Engineer: The target is the surface-adhesin protein E-like domain-containing protein from Trinickia dinghuensis: MCASREAVRILQVLRNLLVMMAVITSTSRAYGADWLLAYKDRDGQTDYDRATMVRTGSIVKVWTRTDFMPPKRVAGFRELIGRMVTREIVDCSSRTPATGQETLFDGHLQAVFTWDGDPVFREVSPDSNGAALVMLMCD

The starting nanobody is: QVQLVESGGGLVQPGGRLRLSCAASGFTFPPAVMQWYRQSPGTERELVAAINLRGDYTDYGDSVKGRFTISRDNAKTTVYLEMNSLKPEDTATYYCSAYQPSYFYWGRGTQVTVSS

The two are predicted to dock like this:
Amino acid sequence: MCASREAVRILQVLRNLLVMMAVITSTSRAYGADWLLAYKDRDGQTDYDRATMVRTGSIVKVWTRTDFMPPKRVAGFRELIGRMVTREIVDCSSRTPATGQETLFDGHLQAVFTWDGDPVFREVSPDSNGAALVMLMCD
Amino acid sequence: QVQLVESGGGLVQPGGRLRLSCAASGFTFPPAVMQWYRQSPGTERELVAAINLRGDYTDYGDSVKGRFTISRDNAKTTVYLEMNSLKPEDTATYYCSAYQPSYFYWGRGTQVTVSS
């Protein structure tokens, strides 16, 4: 038994509704990172993701992304490093940053190394990139 | 509290050899990269050698390739530098360094002097 022309049209309408629902659910679940400039230096640019920033008491946690322009040599890595994505943790009471997870990417954005070690809070020099991050997160 | 303590420096004749050690403490996990740097008076620090966490990739300064060998013992959190065929231009203060995400830790240095 072949489907009638009405059945074919109904199936097309249902398919179009399912595509719209998939698009709607896709867009309703999709949200991008909100990368804002943190600082620049002669090696490149660092942004932070405002969309995933978390404040808990004096502690601020944020993802940063550093793009090296051009990709740079980092001792201990075979590949030139083009991007670094880093979990930054700032203690605003002591005004010290620490780094959690960090992923290094080559100049083609292929991941070459991921580190999951424990963060260590450290003092930062005035006018350093770390001081800029502390000011941005805490002030 | 992180500490890096270098040892094994000294005075040696040209063509001689030394083995430097750097004991690291205060790390919860072994550092991602351990390194040796050197500096002579009036110069900037330069990379001598680096070794990754697994010990399966090493990087050397051009002037020491083939003469120096870096290794690490993660159970002791210690990095070593075997220095062979030493030359007067290898005279410097040698610094141990450890990379842990976005930060470098430094030792106080050990002197190596290559002289007749």

Analyst: All structures and binding effects here are inferred by computation, not observed.

Engineer: Numbering sequentially along each chain, what does mutating binder tyrosine 99 to phenylalanine do?

Analyst: It is computed to be neutral, so the parent stays. Removing the hydroxyl trades a hydrogen bond to target Glu102 for nonpolar contact with target Val74 and Phe77, perhaps an even exchange.

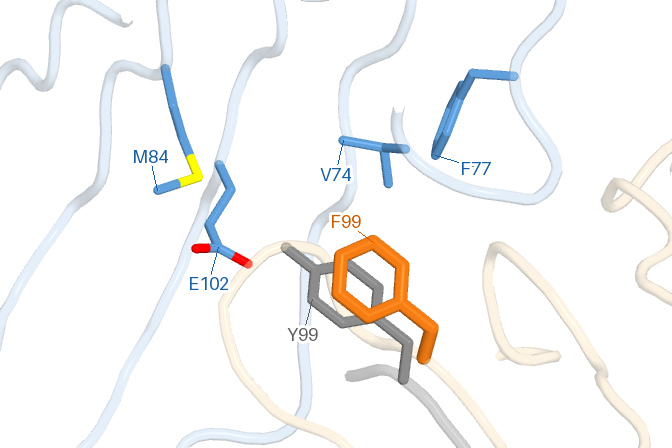
Tyrosine 99 (gray) to phenylalanine (orange), with target Val74, Phe77, Met84 and Glu102 (blue). Each close-up shows one of several predicted models, with close polar atoms joined by dashes; the description keeps to bonds found in a majority of the models.

Engineer: What about binder glutamine 100 to methionine?

Analyst: This also computes as neutral and is not kept. Both side chains rest against target Trp115, so greater hydrophobicity apparently adds little.

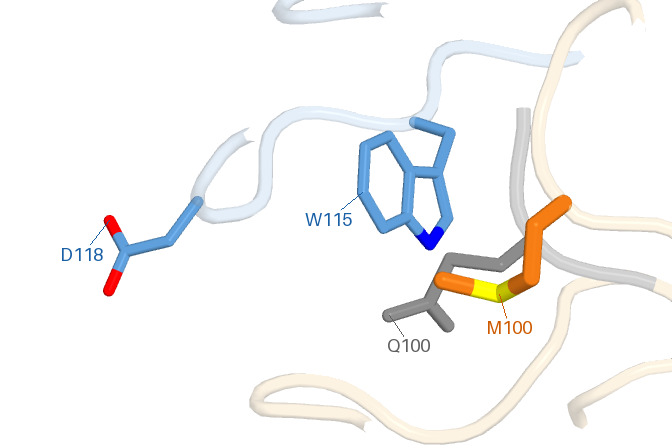
Glutamine 100 to methionine, with target Trp115 and Asp118.

Engineer: And glutamine 100 to serine?

Analyst: That is computed to be favorable and becomes the parent. Serine only grazes target Trp115, but binder Gln35 gains a hydrogen bond to the backbone of target Ala75, and binder Asp56 a salt bridge to target Arg78. A smaller residue may let the nanobody settle better.

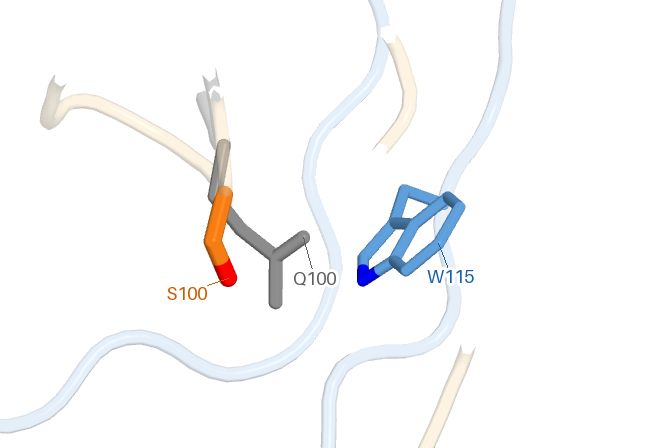
Glutamine 100 to serine, with target Trp115.

Engineer: How does binder tyrosine 57 to glutamate fare?

Analyst: It is computed to be strongly unfavorable and is dropped. The tyrosine lies against target Gly76, Phe77 and Arg78, while the variant cannot be placed reliably. A flexible carboxylate probably substitutes poorly for a broad ring on this loop.

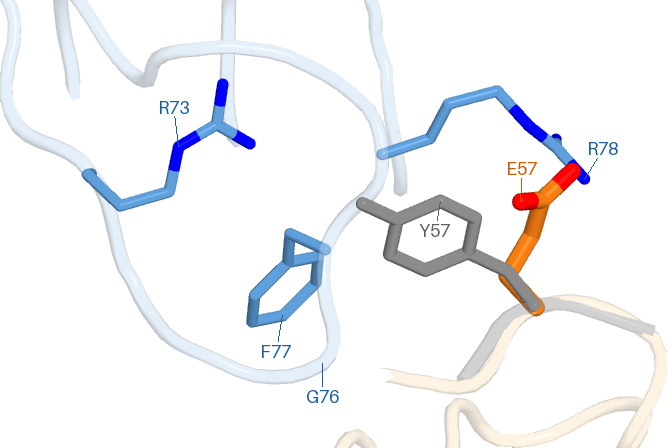
Tyrosine 57 to glutamate, overlaid on the parent's pose, with target Gly76, Phe77 and Arg78.

Engineer: What about binder aspartate 56 to glutamate?

Analyst: The computed effect is strongly unfavorable, so aspartate stays. It holds target Arg78 through a backbone hydrogen bond and a salt bridge. Glutamate keeps the charge yet yields no dependable pose. Its extra length may matter, but the contacts cannot establish that.

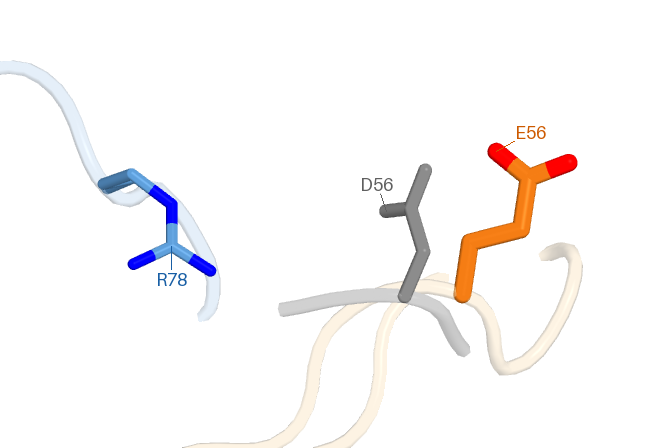
Aspartate 56 to glutamate, with target Arg78.

Engineer: And binder phenylalanine 104 to serine?

Analyst: This trial is computed to be neutral, leaving the parent unchanged. Serine gives up contact with target Val74, and the pose shifts. Binder Tyr99 now meets that valine instead of target Glu102, while binder Tyr57 and Asp59 engage target Arg73, possibly offsetting the losses.

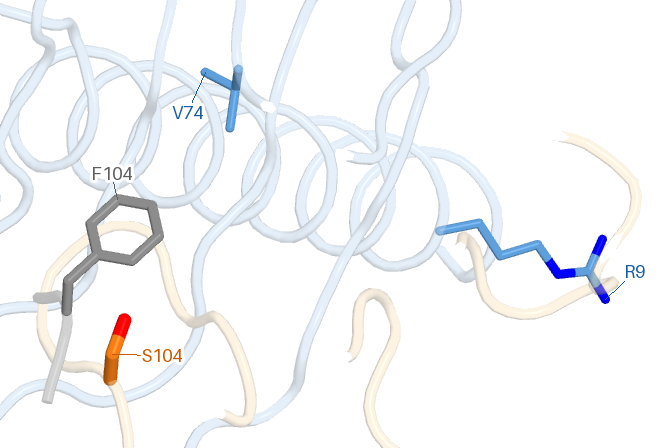
Phenylalanine 104 to serine, with target Arg9 and Val74.

Engineer: What if the binder combines aspartate 59 to glutamate with serine 102 to valine?

Analyst: Together they compute as neutral, and neither is kept. Glutamate preserves the hydrogen bond to the backbone of target Gly76 and touches target Ala75. Valine exchanges hydrogen bonds to target Glu102 for contact with target Thr99.

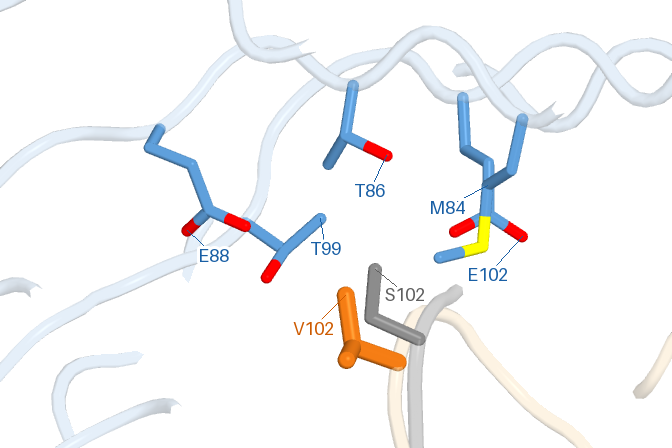
Serine 102 to valine, with target Thr99 and Glu102.

Engineer: How about binder phenylalanine 29 to serine with arginine 54 to lysine?

Analyst: The pair is computed to be favorable, and both carry forward. Serine still meets target Trp115 but releases Asp116 and Gly117, while neighboring binder Thr28 gains a hydrogen bond to the backbone of target Asp118. Neither residue at binder position 54 makes steady contact. Less bulk at 29 may help, though the trial cannot separate the mutations.

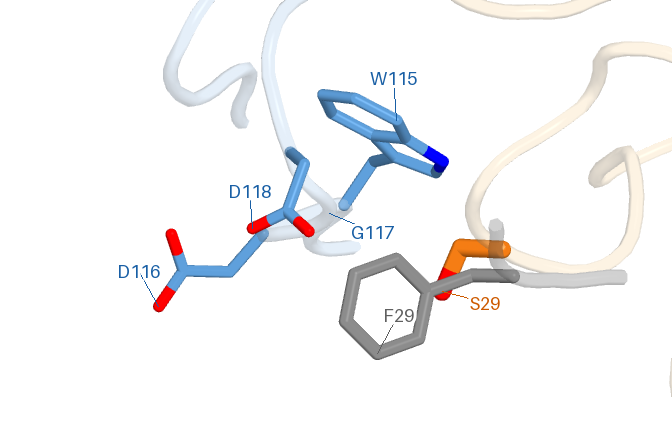
Phenylalanine 29 to serine, with target Trp115 through Asp118.

Engineer: What of binder tyrosine 99 to arginine, serine 102 to arginine and tyrosine 103 to histidine?

Analyst: Computed to be strongly unfavorable, this set is discarded. Binder Arg102 trades hydrogen bonds with target Glu102 for others with Tyr39 and Thr66, plus a salt bridge to Glu88. However, position 99 lets go of target Phe77, Leu104 and Glu102, and position 103 of target Arg122. The new polar contacts may not repay the lost packing.

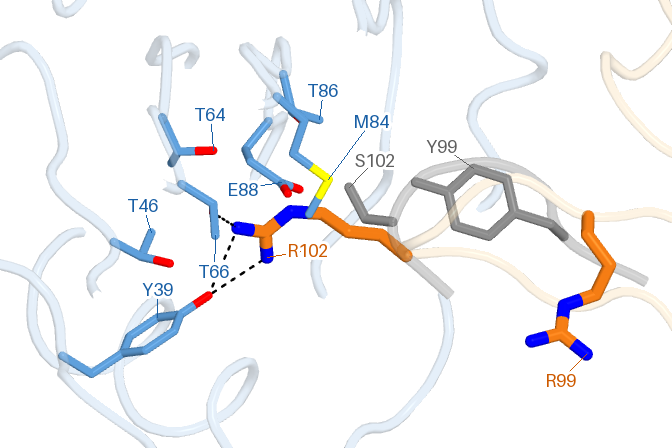
Serine 102 and tyrosine 99 to arginine, with target Tyr39, Thr66, Met84 and Glu88.

Engineer: And binder tyrosine 57 to aspartate with tyrosine 103 to aspartate?

Analyst: They are computed to be strongly unfavorable, so the parent stands. Its Tyr57 covers the target loop around Phe77 and its Tyr103 engages target Arg122, whereas the variant has no trustworthy pose. This echoes the earlier acid at 57, although either mutation could contribute.

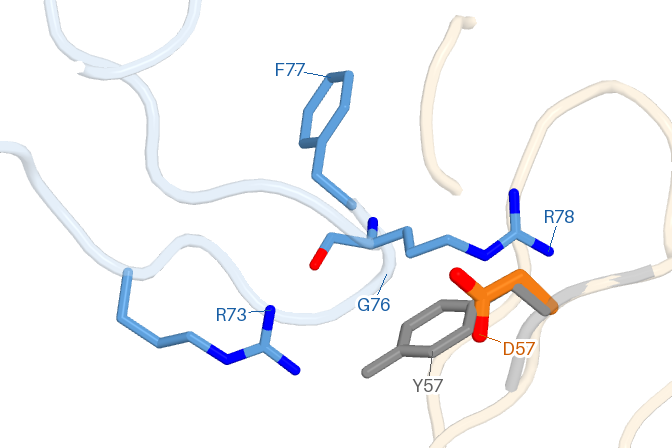
Tyrosine 57 to aspartate, overlaid on the parent's pose, with target Arg73, Gly76, Phe77 and Arg78.

Engineer: What follows from binder threonine 28 to serine, leucine 53 to phenylalanine and aspartate 59 to serine?

Analyst: The computed result is strongly unfavorable, and none is retained. Ser28 keeps threonine's contacts with target Asp118, and Phe53 meets target Phe113 more fully. But Ser59 loses the salt bridge to target Arg73 and the hydrogen bond to target Gly76, a plausible though unisolated cause.

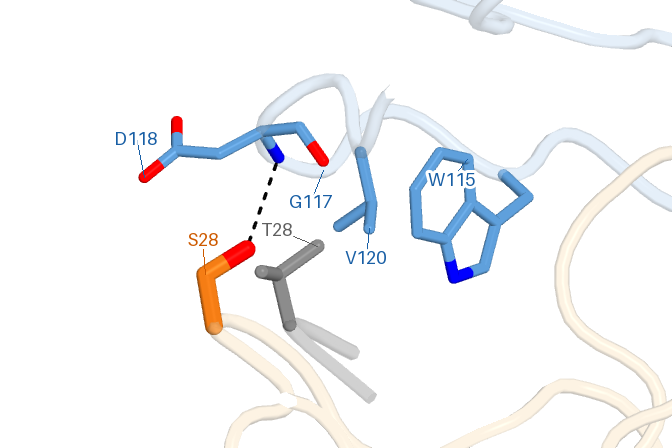
Threonine 28 to serine, with target Trp115, Gly117 and Asp118.

Engineer: How about binder isoleucine 51 to valine with serine 100 to aspartate?

Analyst: This pair is computed to be strongly unfavorable and is set aside. Valine loses a faint contact with target Gly76. Aspartate hydrogen bonds to target Trp115, yet the links to target Ala75 and Arg78 that accompanied serine disappear. A local gain may disturb the fit elsewhere.

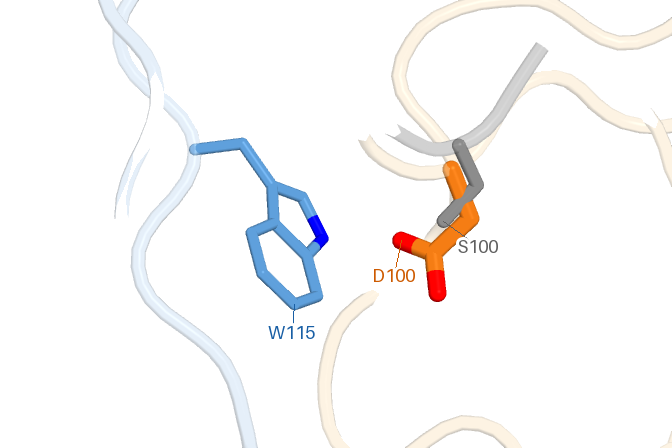
Serine 100 to aspartate, with target Trp115.

Engineer: What does tyrosine 99 to phenylalanine do in the current parent?

Analyst: Here it is computed to be favorable, and it is adopted. The ring moves from target Phe77 and Leu104 to Val74 and Phe77, again losing its hydrogen bond to target Glu102. This time binder Ser100 picks up that glutamate, which may explain the difference from the first trial. Binder Asp56 loses its salt bridge, so that pairing seems dispensable.

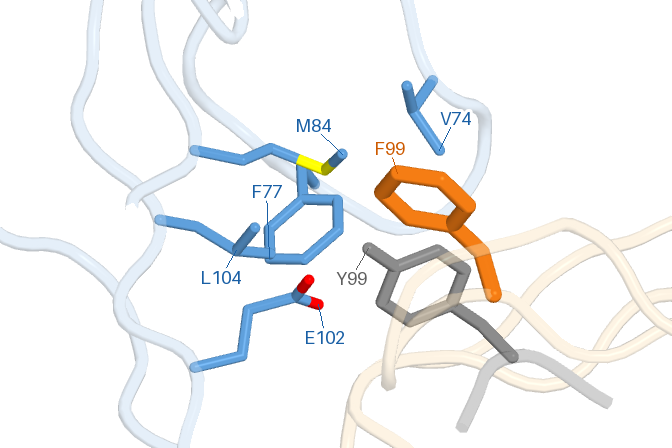
Tyrosine 99 to phenylalanine, with target Val74, Phe77, Glu102 and Leu104.

Engineer: And binder alanine 32 to glycine, valine 33 to alanine and tyrosine 103 to threonine?

Analyst: The combination is computed to be favorable and becomes the parent. Gly32 retains only light contact with target Phe77 and Phe113, Ala33 still meets target Gly76 and Phe77, and Thr103 releases target Arg122. Binder Asn52 gains a hydrogen bond to target Gly76, backbone to backbone. Smaller side chains may allow a closer approach, but no single mutation can be credited.

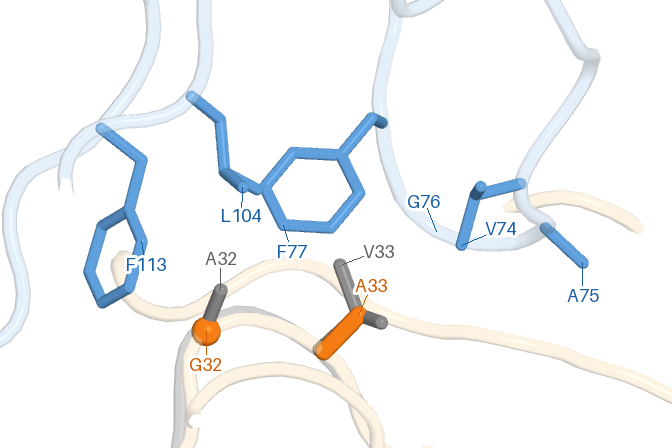
Valine 33 to alanine and alanine 32 to glycine, with target Gly76, Phe77 and Phe113.

Engineer: What about binder serine 29 to arginine, isoleucine 51 to valine and phenylalanine 99 to leucine?

Analyst: These compute as strongly unfavorable and are dropped. In the parent, Ser29 contacts target Trp115, Ile51 brushes target Gly76, and Phe99 nestles against target Val74, Met84 and Leu104. The variant's placement is too uncertain to reveal which change matters.

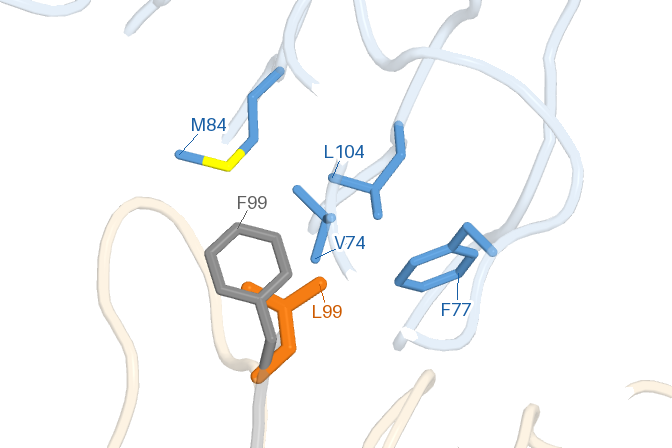
Phenylalanine 99 to leucine, overlaid on the parent's pose, with target Val74, Met84 and Leu104.

Engineer: How do binder threonine 28 to lysine and proline 101 to glycine fare?

Analyst: Their computed effect is strongly unfavorable, so neither stays. Lysine touches target Asp118 but loses the hydrogen bond to its backbone. Glycine replaces proline's packing against target Thr99 and Trp115 with a backbone hydrogen bond to target Glu102.

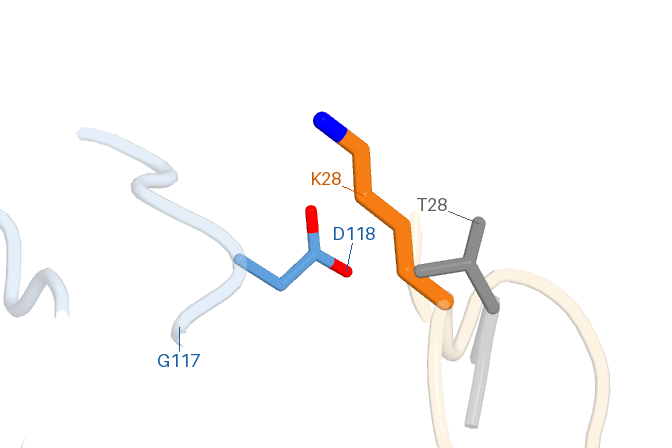
Threonine 28 to lysine, with target Gly117 and Asp118.

Engineer: And proline 101 to glycine alone?

Analyst: Even alone it is computed to be strongly unfavorable, and proline stays. The same exchange occurs, while binder Phe99 leaves target Met84 and Leu104, and binder Ser100 releases target Glu102. Proline probably supplies both packing and loop rigidity. The lysine's own effect remains unknown.

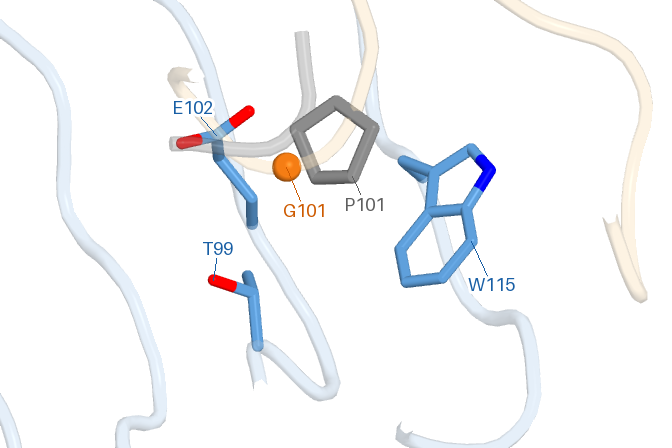
Proline 101 to glycine, with target Thr99, Glu102 and Trp115.

Engineer: Which design is best overall?

Analyst: The parent carrying Ser29, Gly32, Ala33, Lys54, Phe99, Ser100 and Thr103 is computed to be far more favorable than the start, with a confidently predicted interface: QVQLVESGGGLVQPGGRLRLSCAASGFTSPPGAMQWYRQSPGTERELVAAINLKGDYTDYGDSVKGRFTISRDNAKTTVYLEMNSLKPEDTATYYCSAFSPSTFYWGRGTQVTVSS

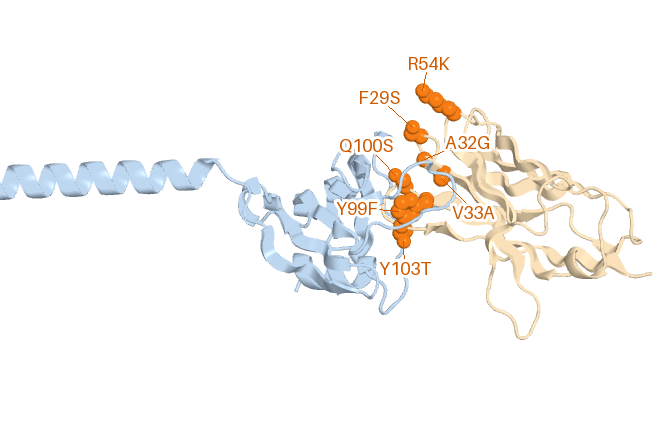
The final complex, with the target pale blue, the binder pale orange and mutated side chains as orange spheres.

Engineer: What does this target want from a binder?

Analyst: The predictions favor an aromatic ring at binder position 99 against target Val74, Met84 and Leu104, and a rigid Pro101 against target Thr99 and Trp115. Small, polar binder Ser100 suits target Glu102, as does Ser102, though valine is tolerated there in one pairing.

Along the target loop from Ala75 to Arg78, they favor the binder's Tyr57 ring and hydrogen bonds from its Gln35, Asn52 and Asp59 to the loop's backbone. Binder Thr28 similarly engages the backbone of target Asp118. Small residues at binder positions 29, 32 and 33 fare well, although only in combined mutations.

They disfavor acids at binder position 57, glutamate at 56 and glycine at 101. Less certainly, they argue against charges at 99 or 100 and against removing the acid at 59.